The target is a DUF2442 domain-containing protein from Fibrobacteraceae.

Target sequence: MNEITEKDVKRLWVEKDAVCVELKDGRIGRELIRDYEPLRKATRKQLENCRVDCDGVWFDDLDEGLDLSGFFSPKKTNPIGRIFWLFPELNASAFARRLGIPQPLFAAYVNGTKKPSSARKKLIDEELRRIGRELLKTVA

Starting minibinder sequence: PSPELEELARRKKKLFKSSVIRQGATSAEELQVIADEMVREFGAALERKTGGPLDAEERAVVEEFRRMLEEYIAENQ

Predicted structure:
């Protein structure tokens, strides 16, 4: 379920540091205001003047929008999730299995709800590097 | 293309830019993955709105949207 649209949204509101969306299924997603320059520079009233329309949250006073799916997708502070988002060809479940990581736990790493320990992060990074090296040997 | 379709494409490009910022994507490859998904989502959203396959005008708007994103990617290398 990679696409979220207006029909899935129950509630939209703005907190001090984030724009927040609640889905009808109960999930709550947040986008940090400081991550987006136009939002960082906006007044509180401009930020609160927002609406959901189709596939985005729109700030009409700013002529800016945030992708709705982005509220529930990996953040730049989640490099593991970013890899599997950029490369959907990689099977996250199979990747987790090879490393001996329970699939639900790895799914939480990918979606950003949990962070791996430093040791587990190293294991994940080394496996990604190994895959890359093997791919290069095959095409070369 | 109708003004409504042009506005939808313009808005979708804004959503593409926000997604690029959120993910910290910088390489052409990273940007293209995001762009491909956005183009697919845009086409699917138009089909849902109209309830059927895209007509010629809608296909042209999706194609122009793809071109705009690819131009953005090229300019941001």
């Amino acid at each position: 379920m990679n696409e979220i649209t207006e029909k899935d949204v129950k509630r939209l509101w703005v907190e001090k540091d984030a724009v927040c969306v609640e889905l009808k299924d109960g999930r709550i997603g947040r986008e940090l205001i400081r991550d987006y320059e136009p939002l960082r520079k906006a007044t509180r009233k401009q930020l609160e003047n927002c609406r959901v329309d189709c596939d985005g949250v729109w700030f009409d006073d700013l002529d800016e929008g945030l992708d709705l799916s982005g509220f529930f997708s990996p953040k730049k502070t989640n490099p593991i999730g970013r890899i599997f988002w950029l490369f959907p060809e990689l099977n996250a479940s199979a990747f987790a299995r090879r490393l001996g990581i329970p699939q639900p736990l790895f799914a939480a790493y990918v979606n950003g709800t949990k962070k791996p320990s430093s040791a587990r992060k190293k294991l994940i990074d080394e496996e990604l590097r190994r895959i890359g090296r093997e791919l290069l040997k095959t095409v070369a | 293309p109708s003004p409504e379709l042009e506005e939808l494409a313009r808005r979708k490009k804004k959503l593409f830019k926000s997604s690029v910022i959120r993910q910290g994507a910088t390489s052409a490859e990273e940007l293209q993955v995001i762009a491909d998904e956005m183009v697919r989502e845009f086409g699917a959203a138009l089909e849902r709105k109209t309830g059927g396959p895209l007509d010629a005008e809608e296909r042209a708007v999706v194609e122009e949207f793809r071109r705009m994103l690819e131009e953005y990617i090229a300019e941001n290398q």

All structures and binding outcomes here are computed predictions, and none has been tested by experiment.

With Glu30Arg, the binder is predicted to bind the target less readily. Binder Glu30, in helix 2, has no stable contact, and the variant yields no reliable placement on the target. Repulsion from nearby target Arg82 is a possible cause. The starting design remains the template.

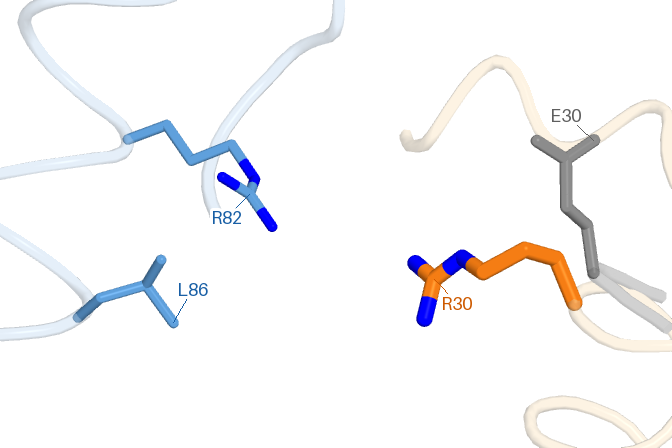
Glu30Arg near target Arg82 and Leu86, with the old side chain in gray, the new one in orange and target residues in blue. Throughout, dashed lines are the polar contacts of just the one model drawn; a bond that most other predictions lack is treated as absent in the text.

Upon Arg48Met, the modelled complex forms about as readily. Binder Arg48, in helix 2, forms a salt bridge with target Glu3, whereas methionine finds no lasting partner. That ion pair therefore appears dispensable. The template is unchanged.

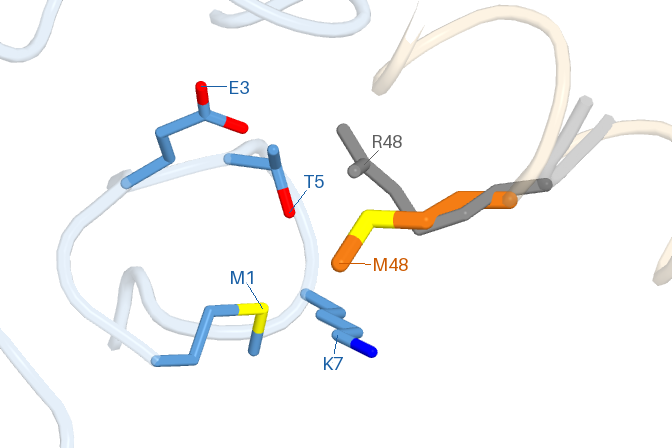
Arg48Met near target Met1, Glu3, Thr5 and Lys7.

If Arg22His is introduced, the binder is expected to be a far tighter partner. Binder Arg22, in helix 1, lies against target Gly70, Ser73 and Lys75 and shares a backbone hydrogen bond with Lys76. Histidine still touches Gly70 and Lys75, and forms hydrogen bonds to Glu31, Ser73 and the backbones of Gly70 and Ser73. A compact, largely neutral ring probably suits these polar groups while placing less positive charge beside Lys75. This variant becomes the template.

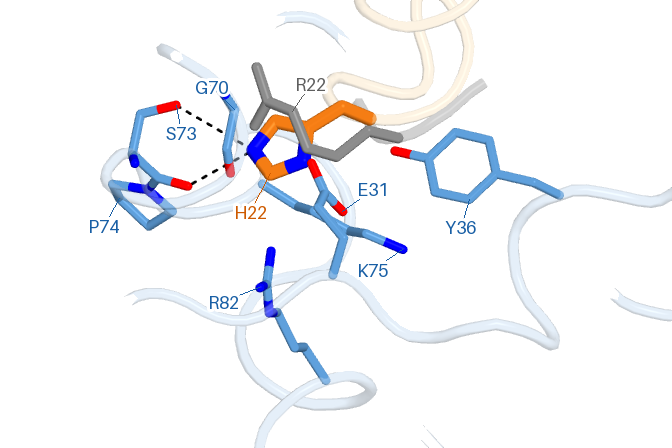
Arg22His among target Glu31, Gly70, Ser73 and Lys75.

The variant combining Lys14Tyr and Arg48Lys is predicted to bind far less tightly than the template. Binder Lys14, in helix 1, rests on target Trp58 and Asp63, with a salt bridge to Asp63 and a hydrogen bond to its backbone. The variant cannot be placed with confidence. Since position 48 tolerated methionine, losing this lysine is the likelier cause, although it is not tested alone. Neither edit is kept.

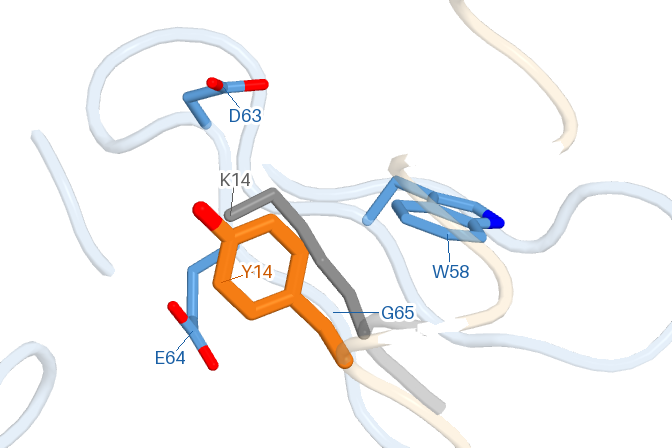
Lys14Tyr near target Trp58, Asp63 and Glu64.

With Lys14Arg, Gly24Ser and Arg48Glu together, predicted binding is greatly diminished. No dependable complex emerges. Arginine preserves the charge at binder position 14 but may fit poorly between target Trp58 and Asp63. Alternatively, serine may restrict the binder loop at Gly24, which has no stable target contact, or Glu48 may repel target Glu3. The template stands.

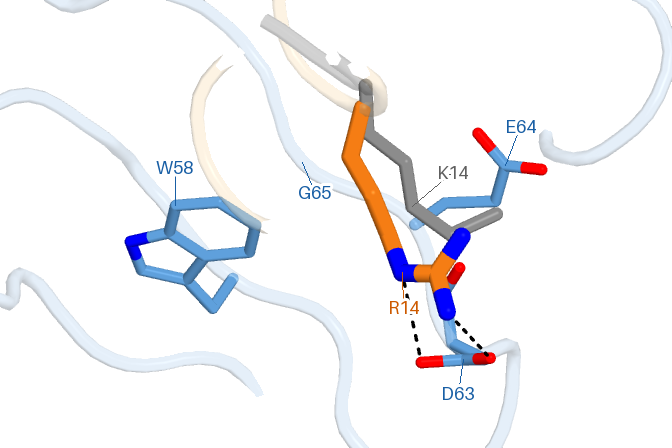
Lys14Arg near target Trp58, Asp63 and Glu64.

The result for His22Arg with Leu31Trp is much poorer predicted binding. Binder Arg22 still reaches the target backbone, but loses the hydrogen bonds to the Glu31 and Ser73 side chains and brings its charge close to Lys75. Binder Leu15 also loses contact with target Gly56. Reversing the earlier gain plausibly contributes, though the bulky Trp31 in binder helix 2 could matter without touching the target. Both edits are dropped.

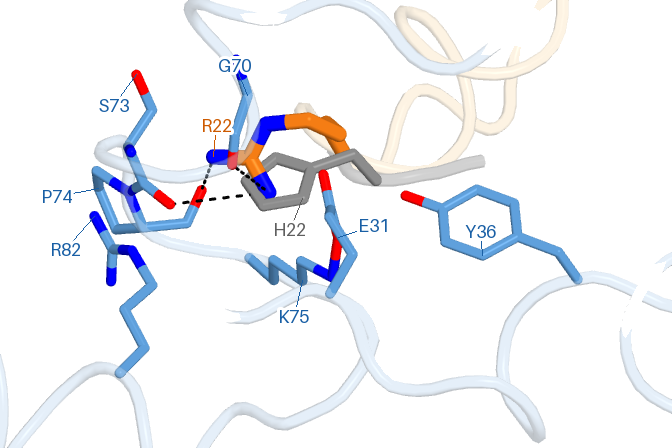
His22Arg among target Glu31, Gly70, Ser73 and Lys75.

Carrying Leu15Val and His22Phe, the binder is expected to bind less readily. Binder Leu15, in helix 1, spans target Asp55, Gly56, Trp58, Gly65, Leu66 and Asp67, while the shorter valine reaches only Gly65 and Asp67. Phenylalanine cannot make the histidine's side-chain hydrogen bonds and settles against target Asp35 and Tyr36. The binder shifts, gaining some contacts but losing those of its Ser18 with target Leu66 and Asp67, and of its Ile21 with Tyr36. Either edit could be responsible, and neither is retained.

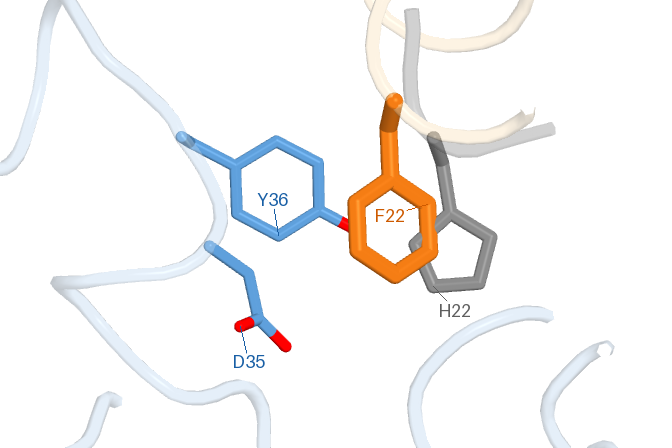
His22Phe near target Asp35 and Tyr36, with the old binder laid onto the new pose.

Upon Glu6Leu, the complex is predicted to form about as readily. Neither side chain at this helix 1 position engages the target, and a new contact between binder His22 and target Pro74 brings no evident benefit. The template stays as it is.

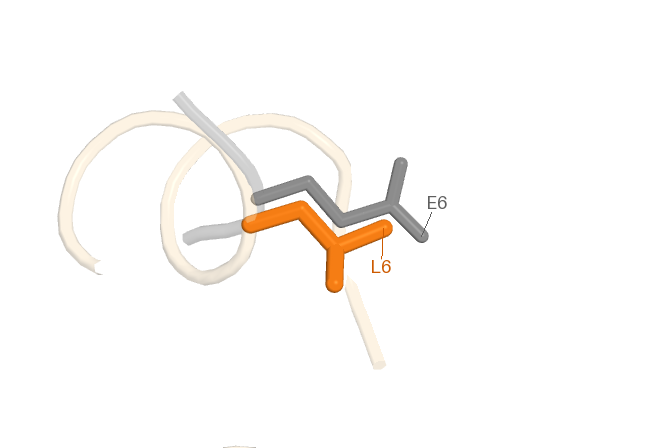
Glu6Leu, with no target residue close enough to draw.

If Lys12Tyr and Val61Ala are introduced, the binder is expected to be a tighter partner. In helix 1, Tyr12 replaces a salt bridge to target Asp55 with a hydrogen bond, and its ring lies against both Cys54 and Asp55. Binder Arg48 now pairs with Asp55, and binder Glu41 is no longer close to the like-charged target Glu3. Position 61, in helix 3, remains outside the interface, so tyrosine is the more plausible contributor, but the edits are not separated. Both enter the template.

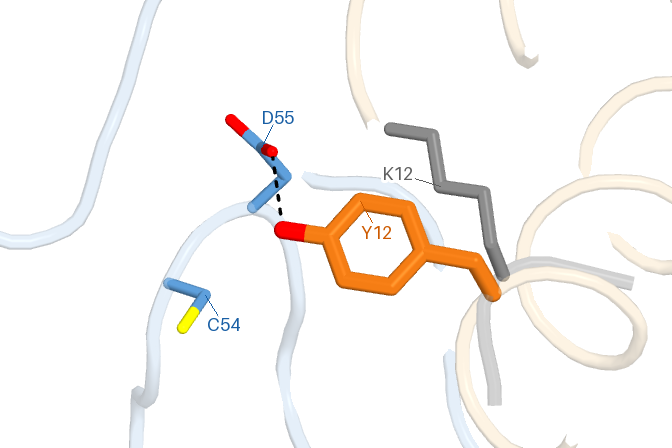
Lys12Tyr beside target Cys54 and Asp55.

The variant with Ser18Ile, Ile21Lys and His22Tyr is predicted to bind far less tightly than the template. All three sites are in helix 1, where binder Ser18 touches target Leu66 and hydrogen-bonds to the Asp67 backbone, Ile21 meets Tyr36, and His22 holds its polar network. No credible bound arrangement is found. Lost hydrogen bonds, crowding or the new charge could each contribute. The edits are discarded.

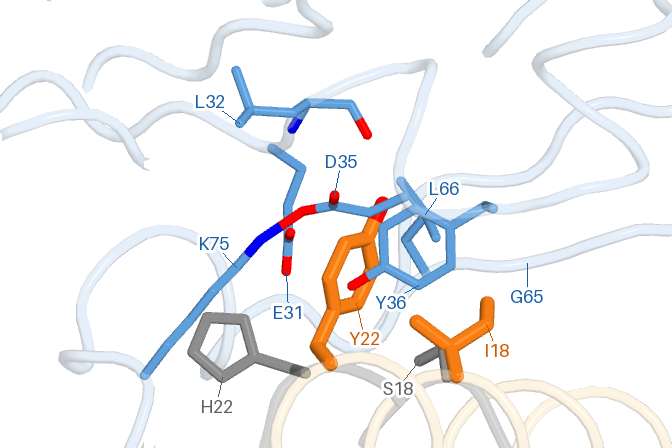
His22Tyr and Ser18Ile near target Glu31, Tyr36, Leu66 and Lys75, with the variant laid onto the earlier design's pose.

With Ile21Met and Arg48Pro, modelled binding is sharply diminished. Binder Met21 keeps the contact with target Tyr36. Proline gives up the salt bridges of binder Arg48 to target Glu3 and Asp55, and its contact with Thr5. Because methionine at position 48 was tolerated in an earlier template, disruption of helix 2 by proline is a reasonable, unproven explanation. The template is unchanged.

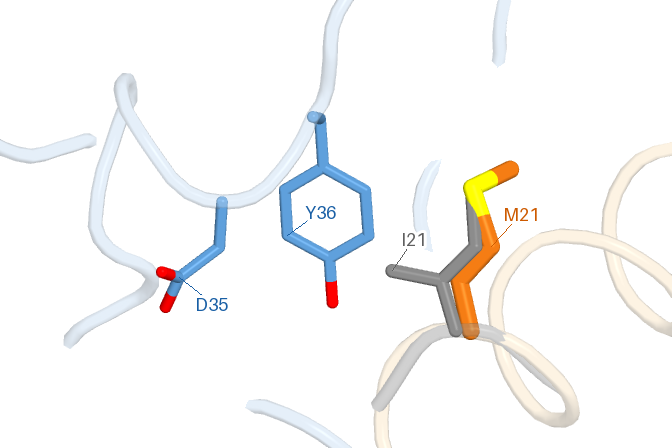
Ile21Met beside target Asp35 and Tyr36.

The outcome of Arg11Glu, Tyr12Leu and Glu37Gly is much poorer predicted binding. Binder Arg11, in helix 1, pairs with target Asp53 and lies on Trp58, although it is also near Arg51. Glutamate would face Asp53 with a like charge, leucine cannot repeat the Tyr12 hydrogen bond to Asp55, and glycine may loosen helix 2 where Glu37 grazes target Met1. With no trustworthy complex, these effects cannot be separated. None of the edits is kept.

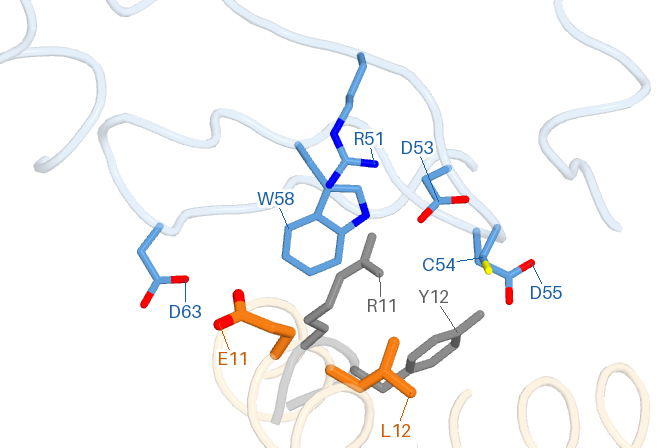
Arg11Glu and Tyr12Leu near target Arg51, Asp53, Asp55 and Trp58, with the variant laid onto the earlier design's pose.

With His22Arg and Glu41Arg, the binder is predicted to bind much as before. Binder Arg22 again sits near target Lys75, but this time forms a salt bridge with Glu31. In helix 2, Glu41 lies close to the like-charged target Asp55 and Asp67, whereas Arg41 pairs with Asp67 and hydrogen-bonds to Ser69. A gain at position 41 may offset a loss at 22, or the Glu31 bridge may make arginine less costly here. The template stands.

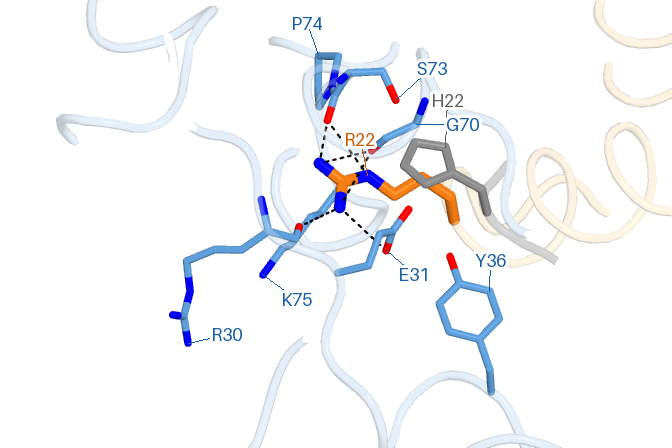
His22Arg among target Glu31, Gly70, Ser73 and Lys75.

Upon Leu8Phe, Ile21Thr and Glu41Lys, the modelled complex forms more readily. In helix 1, Phe8 reaches target Cys54, which leucine did not, and Thr21 preserves the Tyr36 contact. Binder Lys41 lies against target Asp55, forms a salt bridge with Asp67 and hydrogen-bonds to Ser69, while binder Lys14 loses contact with Trp58. Turning repulsion into attraction at this acidic patch probably helps, though no edit can be credited alone. All three join the template.

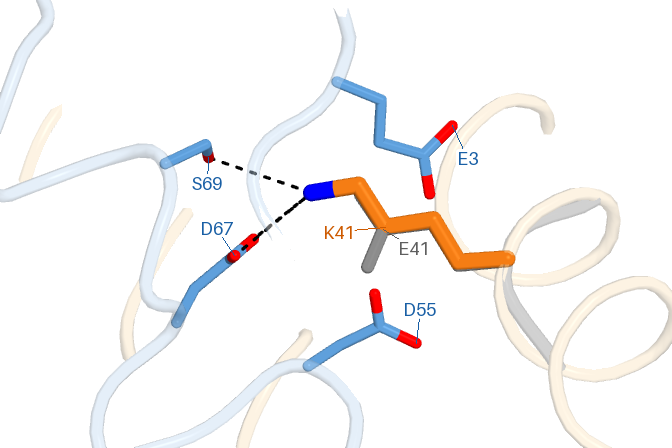
Glu41Lys near target Glu3, Asp55, Asp67 and Ser69.

If Glu37Asp and Glu57Asp are introduced, predicted affinity is essentially unchanged. These edits, in helices 2 and 3, shorten acidic side chains that have no stable target contact. Binder Lys41 gains a contact with target Glu3, to no apparent effect. Neither edit is adopted.

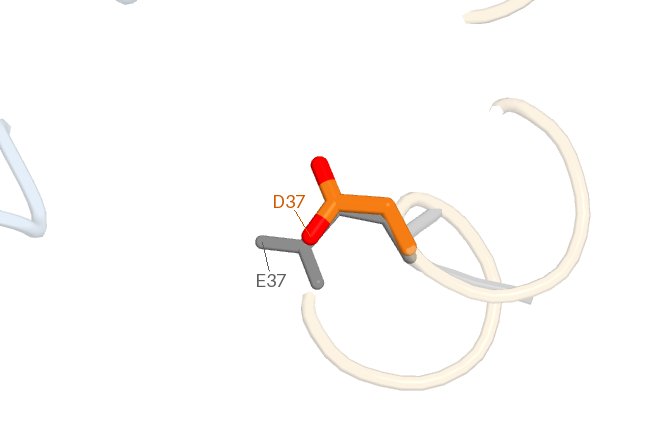
Glu37Asp, with no target residue close enough to draw.

The variant with Leu31Phe, Ala45Phe and Glu64Thr is predicted to bind about as tightly as the template. Binder positions 31 and 64 stay clear of the target. In helix 2, Ala45 only brushes target Asp55, whereas Phe45 rests on Cys54. Binder Tyr12 gains contacts with Cys54, and Lys14 regains Trp58 but loses its salt bridge to target Glu64. Binder Leu15 and Lys41 lose contact with Gly56 and Asp55, respectively. Gains and losses seem to cancel, and the template is retained.

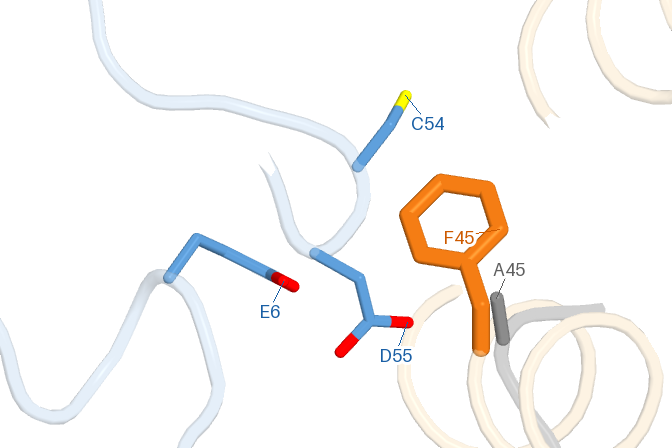
Ala45Phe near target Glu6, Cys54 and Asp55.

With Ser19Ala, Glu37Asp and Ala45Phe, predicted binding is preserved. Phe45 again meets target Cys54, with the same surrounding gains and losses, and Asp37 makes no stable contact. In helix 1, Ala19 gives up the serine's hydrogen bond to target Asp67, suggesting that this bond is not essential. The edits are not carried forward.

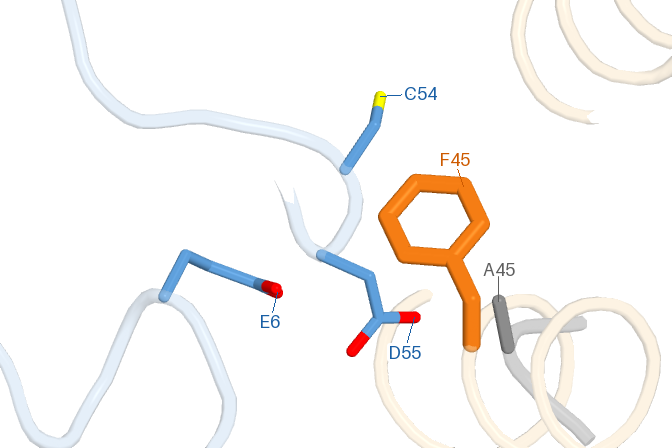
Ala45Phe near target Glu6, Cys54 and Asp55.

For Glu57Asp with Glu58Asp, predicted binding is essentially unaffected. Both edits keep the charge at helix 3 positions that do not engage the target. The template is unchanged.

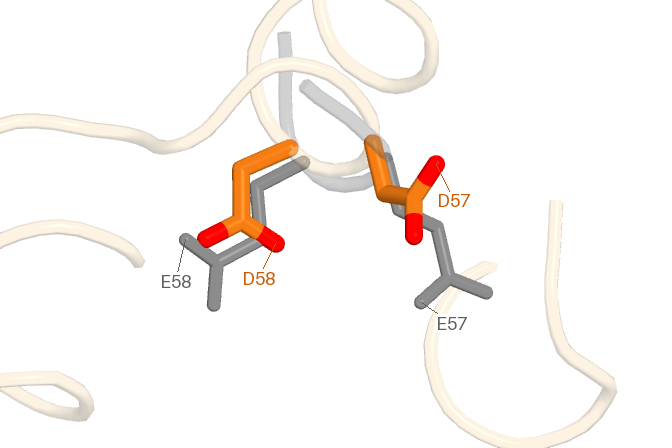
Glu57Asp and Glu58Asp, with no target residue close enough to draw.

The best design carries Leu8Phe, Lys12Tyr, Ile21Thr, Arg22His, Glu41Lys and Val61Ala. It has a confidently modelled interface and is predicted to bind far better than the starting design.

Final sequence: PSPELEEFARRYKKLFKSSVTHQGATSAEELQVIADEMVRKFGAALERKTGGPLDAEERAAVEEFRRMLEEYIAENQ

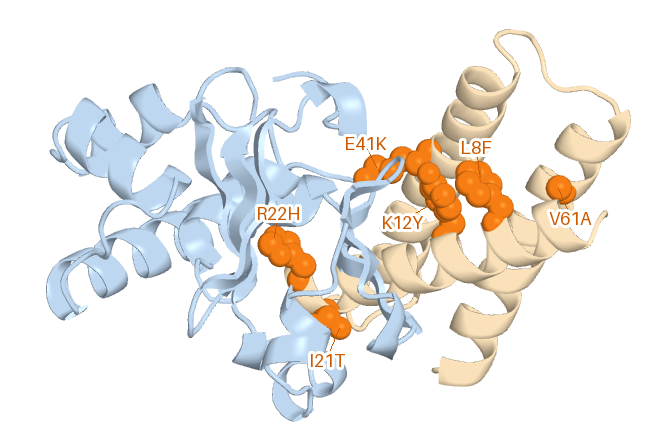
The whole final complex, with the target in pale blue, the binder in pale orange and side chains that differ from the start as orange spheres.

The predictions favor an interface carried by binder helix 1. The clearest preference, and the only gain traced to a single edit, is histidine at position 22, hydrogen-bonded to target Glu31, Ser73 and the neighboring backbone. The favored design also has leucine at 15 across the surface around Trp58 and Leu66, a small polar serine at 18, and isoleucine or threonine at 21 against Tyr36. Aromatic residues at 8 and 12 cover target Cys54 and Asp55, while another at 45 adds no net benefit.

The target's acidic groups favor positive partners: binder Arg10 for Asp63, Arg11 for Asp60 (earlier Asp53), Lys14 for Asp63 and Glu64, and Lys41 for Asp67. Target Arg82 instead pairs with binder Glu30, and the predictions disfavor arginine at that position. They also caution against replacing Lys14, shortening Leu15, putting acid at 11, placing phenylalanine or tyrosine at 22, or introducing proline or glycine into helix 2, although these edits appear only in combinations. Conservative edits away from the interface, including those in helix 3, offer little predicted gain.